# Fitting an antibody to a cupin's strands and loops

How can one protein surface accommodate both charged and oily side chains at close quarters? This site on a cupin type-2 domain-containing protein from Alphaproteobacteria mixes glutamates and a lysine with methionine and prolines. Burying the nonpolar groups is favorable, but a charge stripped of water needs a polar partner in return.

Target sequence: MIGIAEIAPNVSIGRHTHPGPESGYLIEGGFELLIDGEAPRMLKAGDSYKVPPRTVHDAKTGPEGAKVIATYVVEKGQPIASPAK

Starting antibody Fv: VH: DVQLQESGPSLVKPSQTLSLTCSVTGDSITSRGWSWIRKFPGNRLEYMGYVTKHGGTAYNPSLKSRISITRDTSKNQYYLDLNSVTTEDTATYYCANVSGYYWGQGTLVTVSA VL: DIVLTQSPATLSVTPGNSVSLSCRASQSVSLWLHWYQQKSHESPRLLIKFASTLHSGIPSRFSGSGSGTDFTLSINSVETEDFGMYFCQQSYNLPYTFGGGTKLEIK

Folding the sequences together gives this model.
């Protein structure tokens, strides 16, 4: 699955996982990417990122928000995202 | 080549409304978020608030009942209105984009009887 | 509000020497910490964004480090044009706040 997501300014998406890998590319704005087990990363327009399957991660936007192209590899009939603690 | 310039009165009387304009050239005002920041005597900086590229606003809670940040996309300008000013509002006022890449030159506003 | 405490308040240095400026946050701001320079009668100038990213056009003698609550701005081989005020600023939580500043002056 591939889609464009627009994330409002000053939002934390919340900790979650995906059953398959996530790949993304920032079109506009930026966010802090928090992947469990990795140092925080600040991403800006033009940057790309990957999140391994079933890996807890979160994202936080600043006052510019963000626009991202994201891809998810999921099995048909499975949820794309699941909340995590 | 993005440029910002503040304009407005340099002297405002107590209890009146301080109104400032920021004129933006070299970029559309709808492409970014825009902020107002002031510097008091003694080098203390205060982030007053901003308007997002979509027109939403966020204000410093210490100013929330007195502050309004608006914009006019047809003039490519955004505005600060600060109501009920006192001498404690005397400061140099800056407009800037929210990321701090571009700043106006600043305008000193004195609040005095 | 997140309080940013900068130290020292004043730092005297001979040109050519290196210095470090401290900014401590009252709670974690993660990487949402930025550094500005302001010289007399000028607007603030962004130096470092997101703790360690050098802003475009800023000389490489400036660098930033830290995350969470403790942040450092370093100036390698201070030049005479570097004297002035330095402010840290957080954009983690509203209201965004600035530190009280460090004055860098000639020894």
């Amino acid at each position: 699955m591939i889609g464009i997501a627009e994330i409002a300014p000053n939002v934390s998406i919340g900790r979650h996982t995906h059953p398959g890998p996530e790949s993304g590319y920032l079109i506009e704005g930026g966010f802090e990417l928090l992947i469990d087990g990795e140092a925080p990363r600040m991403l800006k327009a033009g940057d790309s990122y990957k999140v391994p399957p079933r890996t807890v991660h979160d994202a936080k936007t600043g006052p510019e928000g963000a626009k991202v192209i994201a891809t998810y590899v999921v099995e048909k009939g499975q949820p794309i995202a699941s909340p995590a603690k | 080549d993005v440029q910002l310039q503040e304009s407005g009165p340099s002297l405002v009387k107590p209890s009146q409304t301080l109104s400032l304009t920021c004129s933006v050239t070299g970029d559309s005002i709808t492409s970014r978020g825009w902020s107002w920041i002031r510097k008091f005597p003694g080098n203390r900086l205060e982030y007053m608030g901003y308007v997002t590229k979509h027109g939403g606003t966020a204000y410093n809670p210490s100013l929330k009942s007195r502050i309004s940040i608006t914009r006019d996309t047809s003039k490519n300008q955004y505005y600060l209105d600060l109501n009920s000013v006192t001498t404690e509002d005397t400061a140099t006022y800056y407009c800037a984009n929210v990321s701090g890449y571009y700043w106006g030159q600043g305008t000193l506003v004195t609040v005095s009887a | 509000d997140i309080v940013l405490t900068q130290s020292p308040a004043t730092l005297s240095v001979t040109p050519g020497n290196s210095v470090s400026l401290s900014c401590r946050a009252s709670q974690s701001v993660s990487l949402w910490l930025h550094w500005y320079q302001q010289k007399s009668h000028e607007s603030p100038r962004l130096l470092i964004k997101f703790a360690s990213t050098l802003h475009s056009g800023i000389p490489s003698r400036f660098s930033g480090s830290g995350s969470g609550t403790d942040f450092t701005l370093s100036i390698n081989s201070v030049e005479t044009e570097d004297f002035g005020m330095y402010f840290c600023q957080q954009s983690y939580n509203l209201p965004y706040t600035f530190g009280g500043g460090t004055k860098l002056e000639i020894k």

The structures and binding outcomes described here come from computational prediction, not from laboratory measurement. Antibody residues carry H: for the heavy chain or L: for the light chain, and target residues have no prefix. Numbering runs sequentially along each chain. Each variant is compared with the baseline, the best design up to that point.

## Around Asn10 and Pro63

What does H:p.Tyr50Asn do, given that this CDR-H2 tyrosine hydrogen-bonds to Asn10 and rests against Pro63?

The variant outperforms the starting design in silico and becomes the baseline. H:Asn50 makes no lasting contact with the target and H:Thr52 leaves Pro9, but L:Ser91 now meets Pro63. Removing the bulky ring may let the target settle better against the light chain.

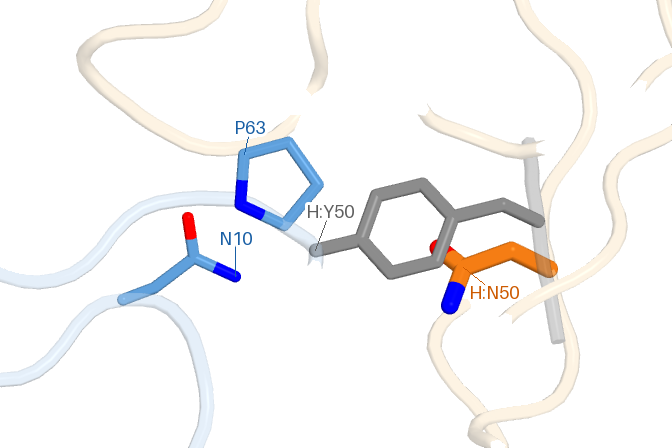
H:p.Tyr50Asn beside Asn10 and Pro63, with the old side chain in gray, the new one in orange and target residues in blue. Here and below, any dashes link polar atoms that lie close in one sampled model; some don't hold up in repeat predictions, and the text doesn't count them.

H:Arg32 in CDR-H1 only grazes Glu64, while L:Leu94 in CDR-L3 lies against Asn10. How does H:p.Arg32His + L:p.Leu94Phe fare?

Computed binding is essentially unchanged, and the baseline stays. Neither new residue engages the target consistently. Glu64 trades its hydrogen bond with the H:Gly33 backbone for one with H:Ser99, which may even things out.

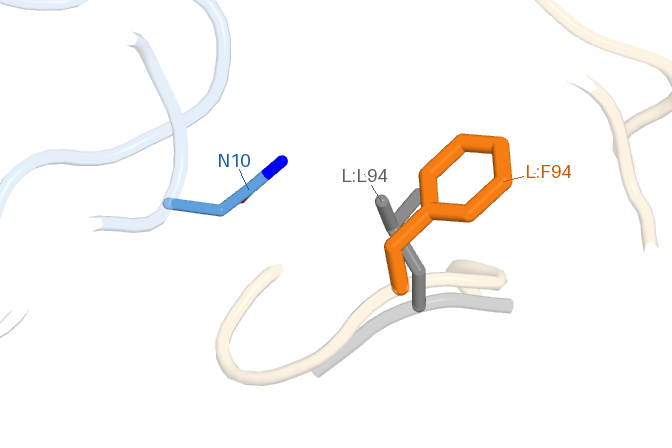
L:p.Leu94Phe beside Asn10.

What if L:p.Leu94Asn alone replaces the leucine that touches Asn10?

Computed binding goes down. L:Asn94 loses that contact, L:Ser91 leaves Pro63, and a hydrogen bond from H:His54 to Glu6 disappears, although H:Thr52 regains Pro9. Phenylalanine also lost Asn10 without a net penalty, so a nonpolar side chain may matter more for shaping this region than for that particular contact.

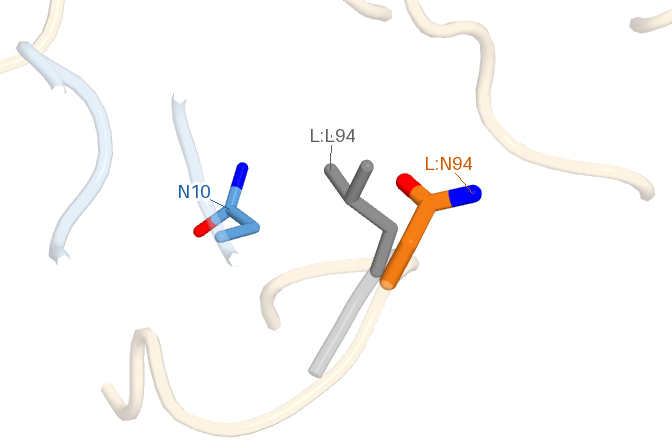
L:p.Leu94Asn beside Asn10.

## The Met42 patch and its surroundings

L:Leu31 in CDR-L1 covers Pro40 and Met42, and L:Phe50 in CDR-L2 also leans on Met42. What follows from L:p.Leu31Val + L:p.Phe50Tyr?

This variant is expected to be a weaker binder. Both new residues reach Met42, but L:Val31 touches Glu32 in place of Pro40. The shorter side chain may cover the nonpolar patch less well, or the added hydroxyl may be costly to bury.

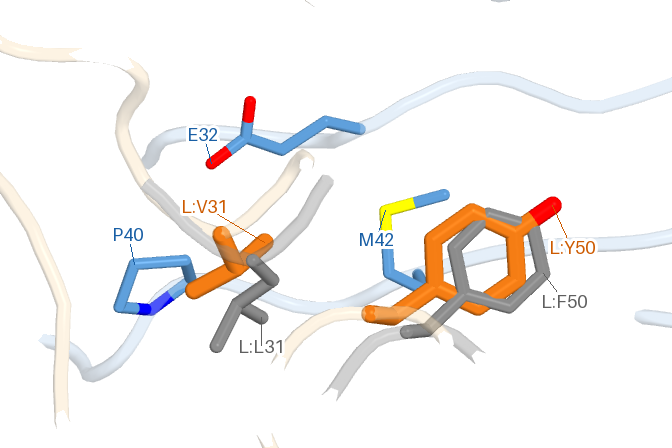
L:p.Leu31Val + L:p.Phe50Tyr with Glu32, Pro40 and Met42.

How does L:p.Leu31Val + L:p.Leu94His compare, replacing the leucine on Pro40 and Met42 and the leucine on Asn10?

It underperforms badly in silico, and the complex cannot be modelled reliably. Valine appeared in the previous, milder loss, so histidine may add to the damage, but the two variants also differ at L:50.

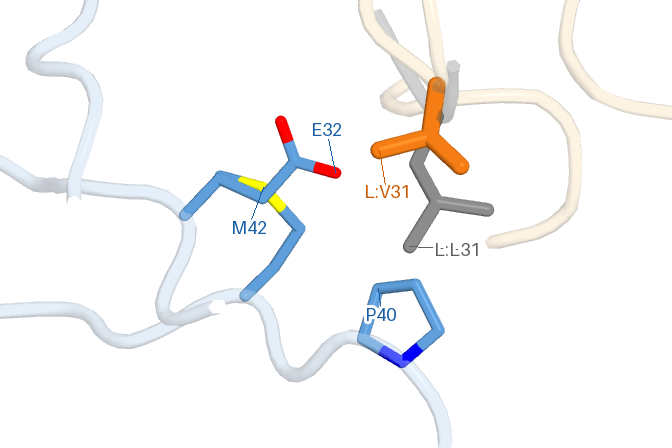
L:p.Leu31Val with Glu32, Pro40 and Met42.

The backbone of H:Gly33 hydrogen-bonds to Glu64, and L:Phe50 contacts Met42. What is the effect of H:p.Gly33Asp + L:p.Phe50Met?

The pair is predicted to diminish binding sharply, leaving no trustworthy arrangement to inspect. Aspartate could repel Glu64, and a flexible methionine could be a poor substitute for a flat ring. Either or both may be responsible.

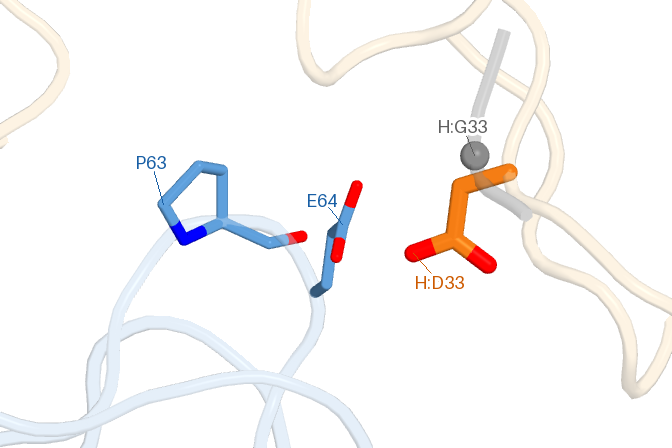
H:p.Gly33Asp near Pro63 and Glu64.

L:Tyr92 in CDR-L3 lies along Lys60 and hydrogen-bonds to it through the backbone, while L:Leu31 sits on Pro40 and Met42. What happens with L:p.Leu31Phe + L:p.Tyr92Trp?

Computed binding falls steeply, and the antibody's placement becomes uncertain. Enlarging both side chains may crowd the interface, though no contacts are available to confirm this.

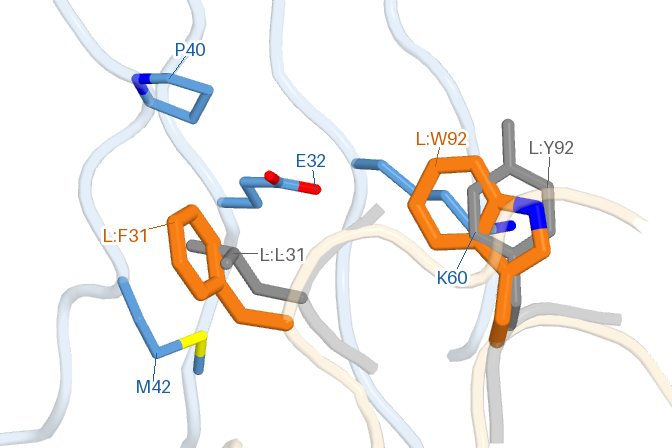
L:p.Leu31Phe + L:p.Tyr92Trp with Glu32, Pro40, Met42 and Lys60.

## From Asn10 to Lys60

L:Tyr96 in CDR-L3 hydrogen-bonds to Asn10 and nestles against both Asn10 and Pro63. Where does L:p.Tyr96Trp lead?

The variant underperforms the baseline in silico. Tryptophan keeps Pro63 but loses Asn10. The contacts of H:His54 with Glu6, L:Ser91 with Pro63 and L:Leu94 with Asn10 also vanish, while H:Thr52 returns to Pro9. Tyrosine probably offers both the size and the hydroxyl that suit this spot.

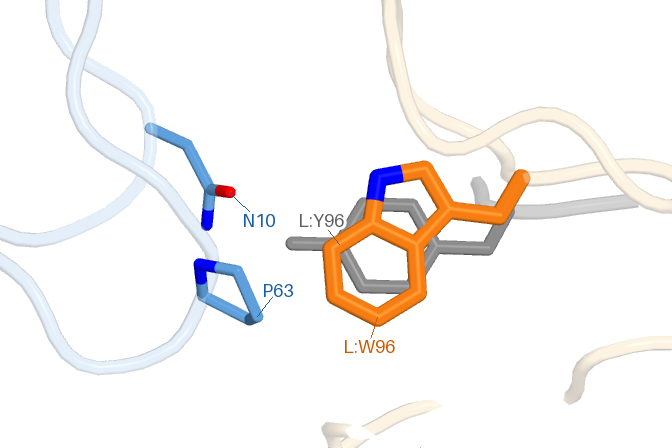
L:p.Tyr96Trp with Asn10 and Pro63.

What comes of H:p.Gly33Thr + L:p.Ser91Pro, replacing the glycine that hydrogen-bonds to Glu64 and the CDR-L3 serine that touches Pro63?

The combination is predicted to boost binding and becomes the baseline. H:Thr33 only brushes Pro63 and Glu64, whereas L:Pro91 keeps the Pro63 contact. The backbones of L:Pro91 and L:Tyr92 now hydrogen-bond to Asn10, and L:Asn93 bonds to Lys60. H:His54 releases Glu6, and L:Leu94 leaves Asn10. Proline may hold the loop in a favorable shape, but its contribution cannot be separated from threonine's.

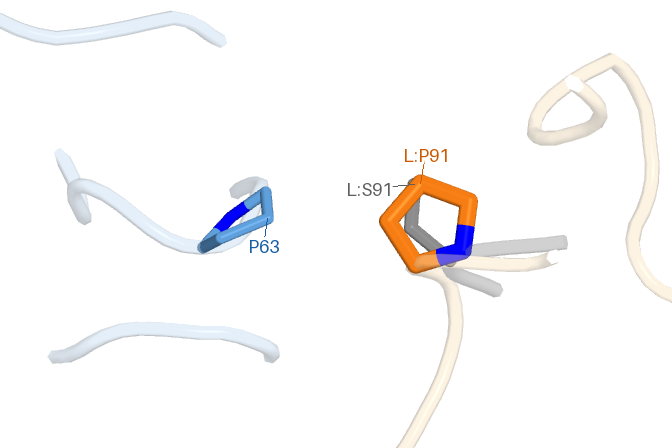
L:p.Ser91Pro beside Pro63.

L:Trp32 in CDR-L1 spans Phe31, Glu32, Met42, Lys60, Thr61 and Gly62 and hydrogen-bonds to Glu32. Its neighbor L:Leu31 covers Pro40 and Met42. How does L:p.Leu31Lys + L:p.Trp32Ser perform?

It is expected to be a far weaker binder, and no dependable bound structure emerges. Serine cannot fill the space of an indole ring, and lysine brings charge to a nonpolar patch. Both are plausible causes.

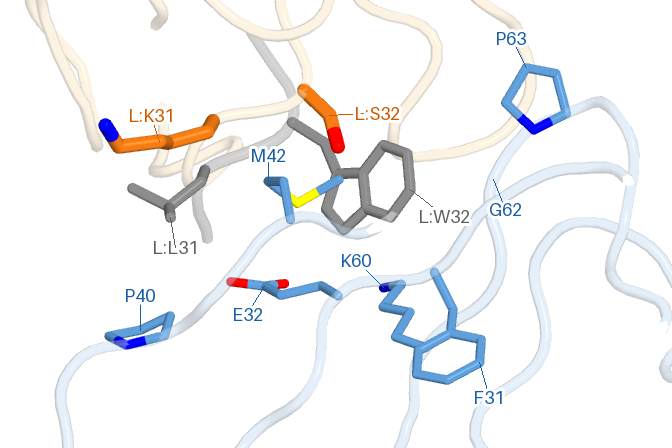
L:p.Leu31Lys + L:p.Trp32Ser with Phe31, Glu32, Pro40, Met42, Lys60, Gly62 and Pro63.

L:Tyr92 now makes backbone hydrogen bonds to Asn10 and Lys60, besides lying against the lysine. What does L:p.Tyr92Thr do?

Computed binding drops. Threonine retains the backbone bond to Asn10, and H:His54 recovers Glu6. A hydrogen bond to Lys60 remains, but the backbone bond and packing there are gone. The tyrosine ring likely fits the lysine's hydrocarbon stem in a way that a small polar group cannot.

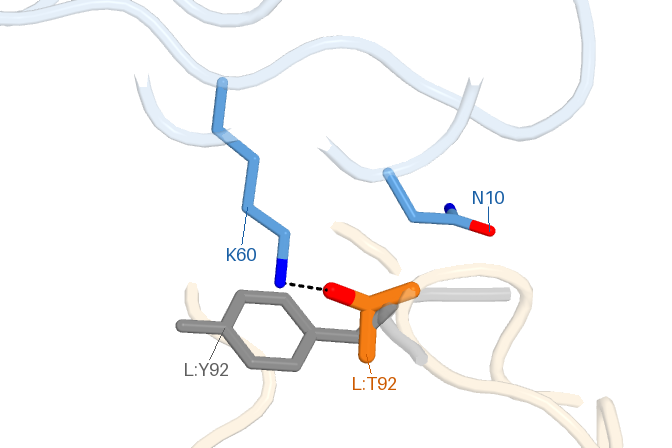
L:p.Tyr92Thr with Asn10 and Lys60.

## Met42 and the charged residues

H:Gly100 in CDR-H3 has no regular contact with the target, and L:Phe50 rests on Met42. What is the result of H:p.Gly100Leu + L:p.Phe50Trp?

This variant outperforms the baseline in silico and takes its place. L:Trp50 still meets Met42, and H:Leu100 stays off the target, so the contacts do not explain the gain. A broader ring might cover the methionine better, or leucine might steady its own loop.

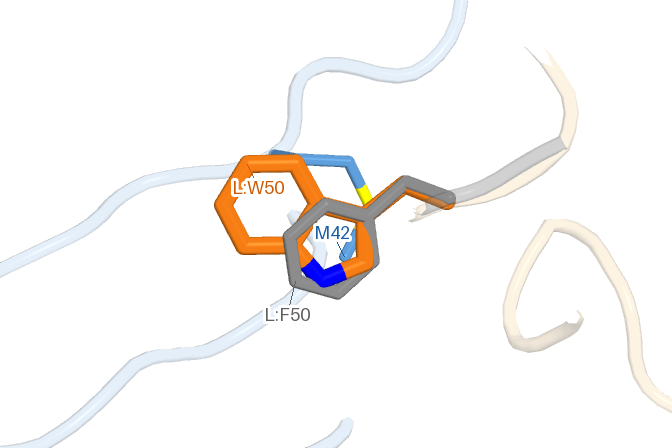
L:p.Phe50Trp beside Met42.

H:Val98 in CDR-H3 presses against Pro63 and Glu64, and L:Ser30 in CDR-L1 hydrogen-bonds to Glu32. How does H:p.Val98Gly + L:p.Ser30His turn out?

The mutations are predicted to diminish binding. Histidine keeps the Glu32 bond and adds packing, but glycine scarcely reaches Pro63 and Glu64. H:Ser99 loses its hydrogen bond to Glu64, and L:Trp32 slips off Lys60. A new H:Thr33 backbone bond to Glu64 and an H:Lys53 salt bridge to Glu6 evidently do not compensate. The gap left by valine is a likely, though unisolated, cause.

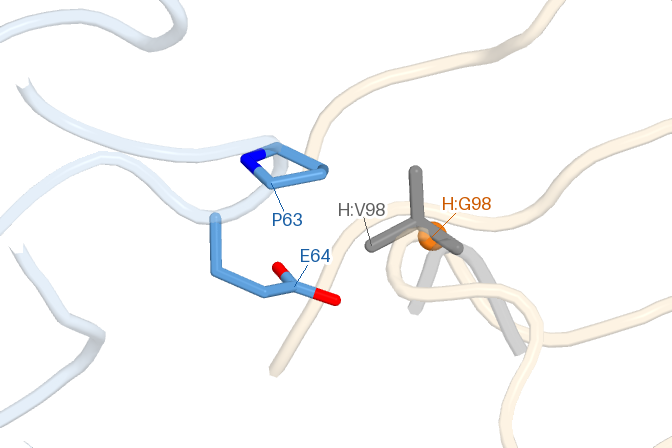
H:p.Val98Gly with Pro63 and Glu64.

With L:Trp50 on Met42, and L:Tyr92 against Lys60 and backbone-bonded to it and Asn10, what does L:p.Trp50Phe + L:p.Tyr92Arg change?

Computed binding declines. Phenylalanine still touches Met42. Arginine keeps the Asn10 bond and lies against Lys60, but loses the backbone bond to the lysine and sets a positive charge beside it. Repulsion may contribute, as may the smaller ring at L:50.

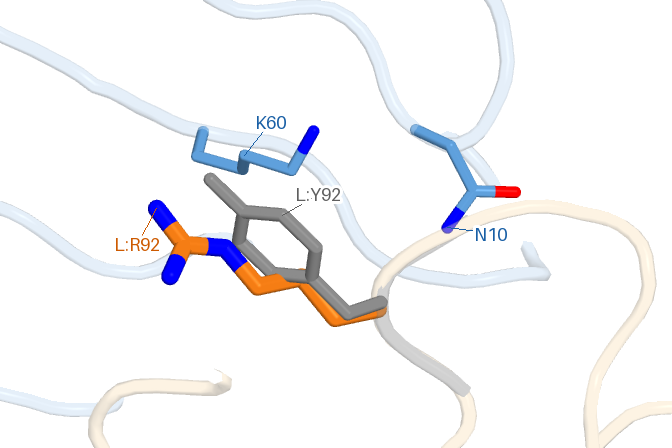
L:p.Tyr92Arg with Asn10 and Lys60.

H:Lys53 in CDR-H2 forms a salt bridge with Glu28, and L:Asn93 in CDR-L3 hydrogen-bonds to Lys60. What about H:p.Lys53Glu + L:p.Asn93Ala?

A weaker binder is expected. H:Glu53 faces Glu28 with the same charge, while L:Ala93 loses the Lys60 bond and only skims Asn10. Each mutation removes a complementary polar pairing, so both may contribute.

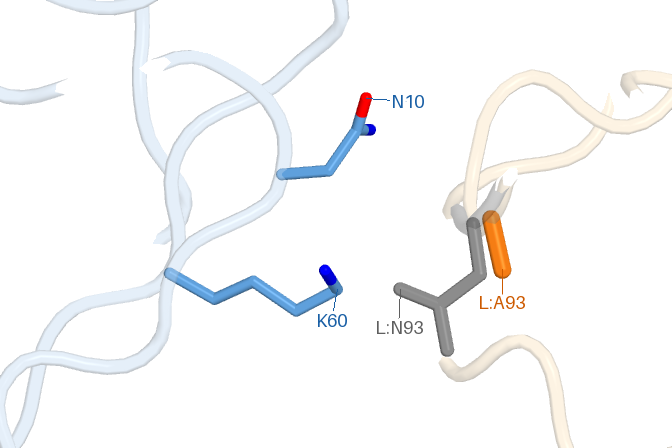
L:p.Asn93Ala with Asn10 and Lys60.

## The whole interface

The best design carries H:p.Gly33Thr + H:p.Tyr50Asn + H:p.Gly100Leu + L:p.Phe50Trp + L:p.Ser91Pro. It far outperforms the starting antibody in silico, and its interface is predicted with confidence.

Final sequence: VH: DVQLQESGPSLVKPSQTLSLTCSVTGDSITSRTWSWIRKFPGNRLEYMGNVTKHGGTAYNPSLKSRISITRDTSKNQYYLDLNSVTTEDTATYYCANVSLYYWGQGTLVTVSA VL: DIVLTQSPATLSVTPGNSVSLSCRASQSVSLWLHWYQQKSHESPRLLIKWASTLHSGIPSRFSGSGSGTDFTLSINSVETEDFGMYFCQQPYNLPYTFGGGTKLEIK

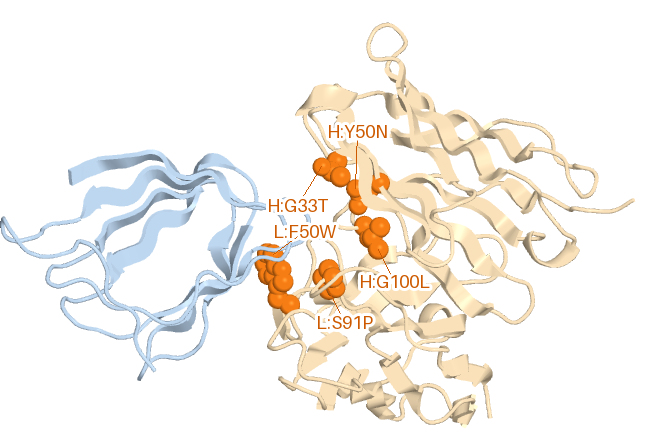
The final complex, with the target in pale blue, the antibody in pale orange and side chains that differ from the start as orange spheres.

The predictions favor a nonpolar cover over the Met42 patch. L:Trp32 makes the broadest contact and also hydrogen-bonds to Glu32, with leucine at L:31 reaching Pro40 and tryptophan at L:50 resting on Met42. In CDR-L3, the favored arrangement has L:Pro91 and L:Tyr96 meeting Pro63 and bonding to Asn10, L:Tyr92 lying along Lys60, and L:Asn93 offering that lysine a neutral polar partner.

The target's glutamates are matched by a positive H:Lys53 at Glu28 and by the hydroxyls of L:Ser30 at Glu32 and H:Ser99 at Glu64, with H:Val98 filling the space beside Pro63. At H:50, the smaller asparagine is preferred to tyrosine.

Single mutations argue against asparagine at L:94, tryptophan at L:96 and threonine at L:92. Paired mutations give less certain warnings: avoid like charges beside Glu28, Glu64 or Lys60, replacing L:Leu31, and shrinking L:Trp32 or H:Val98.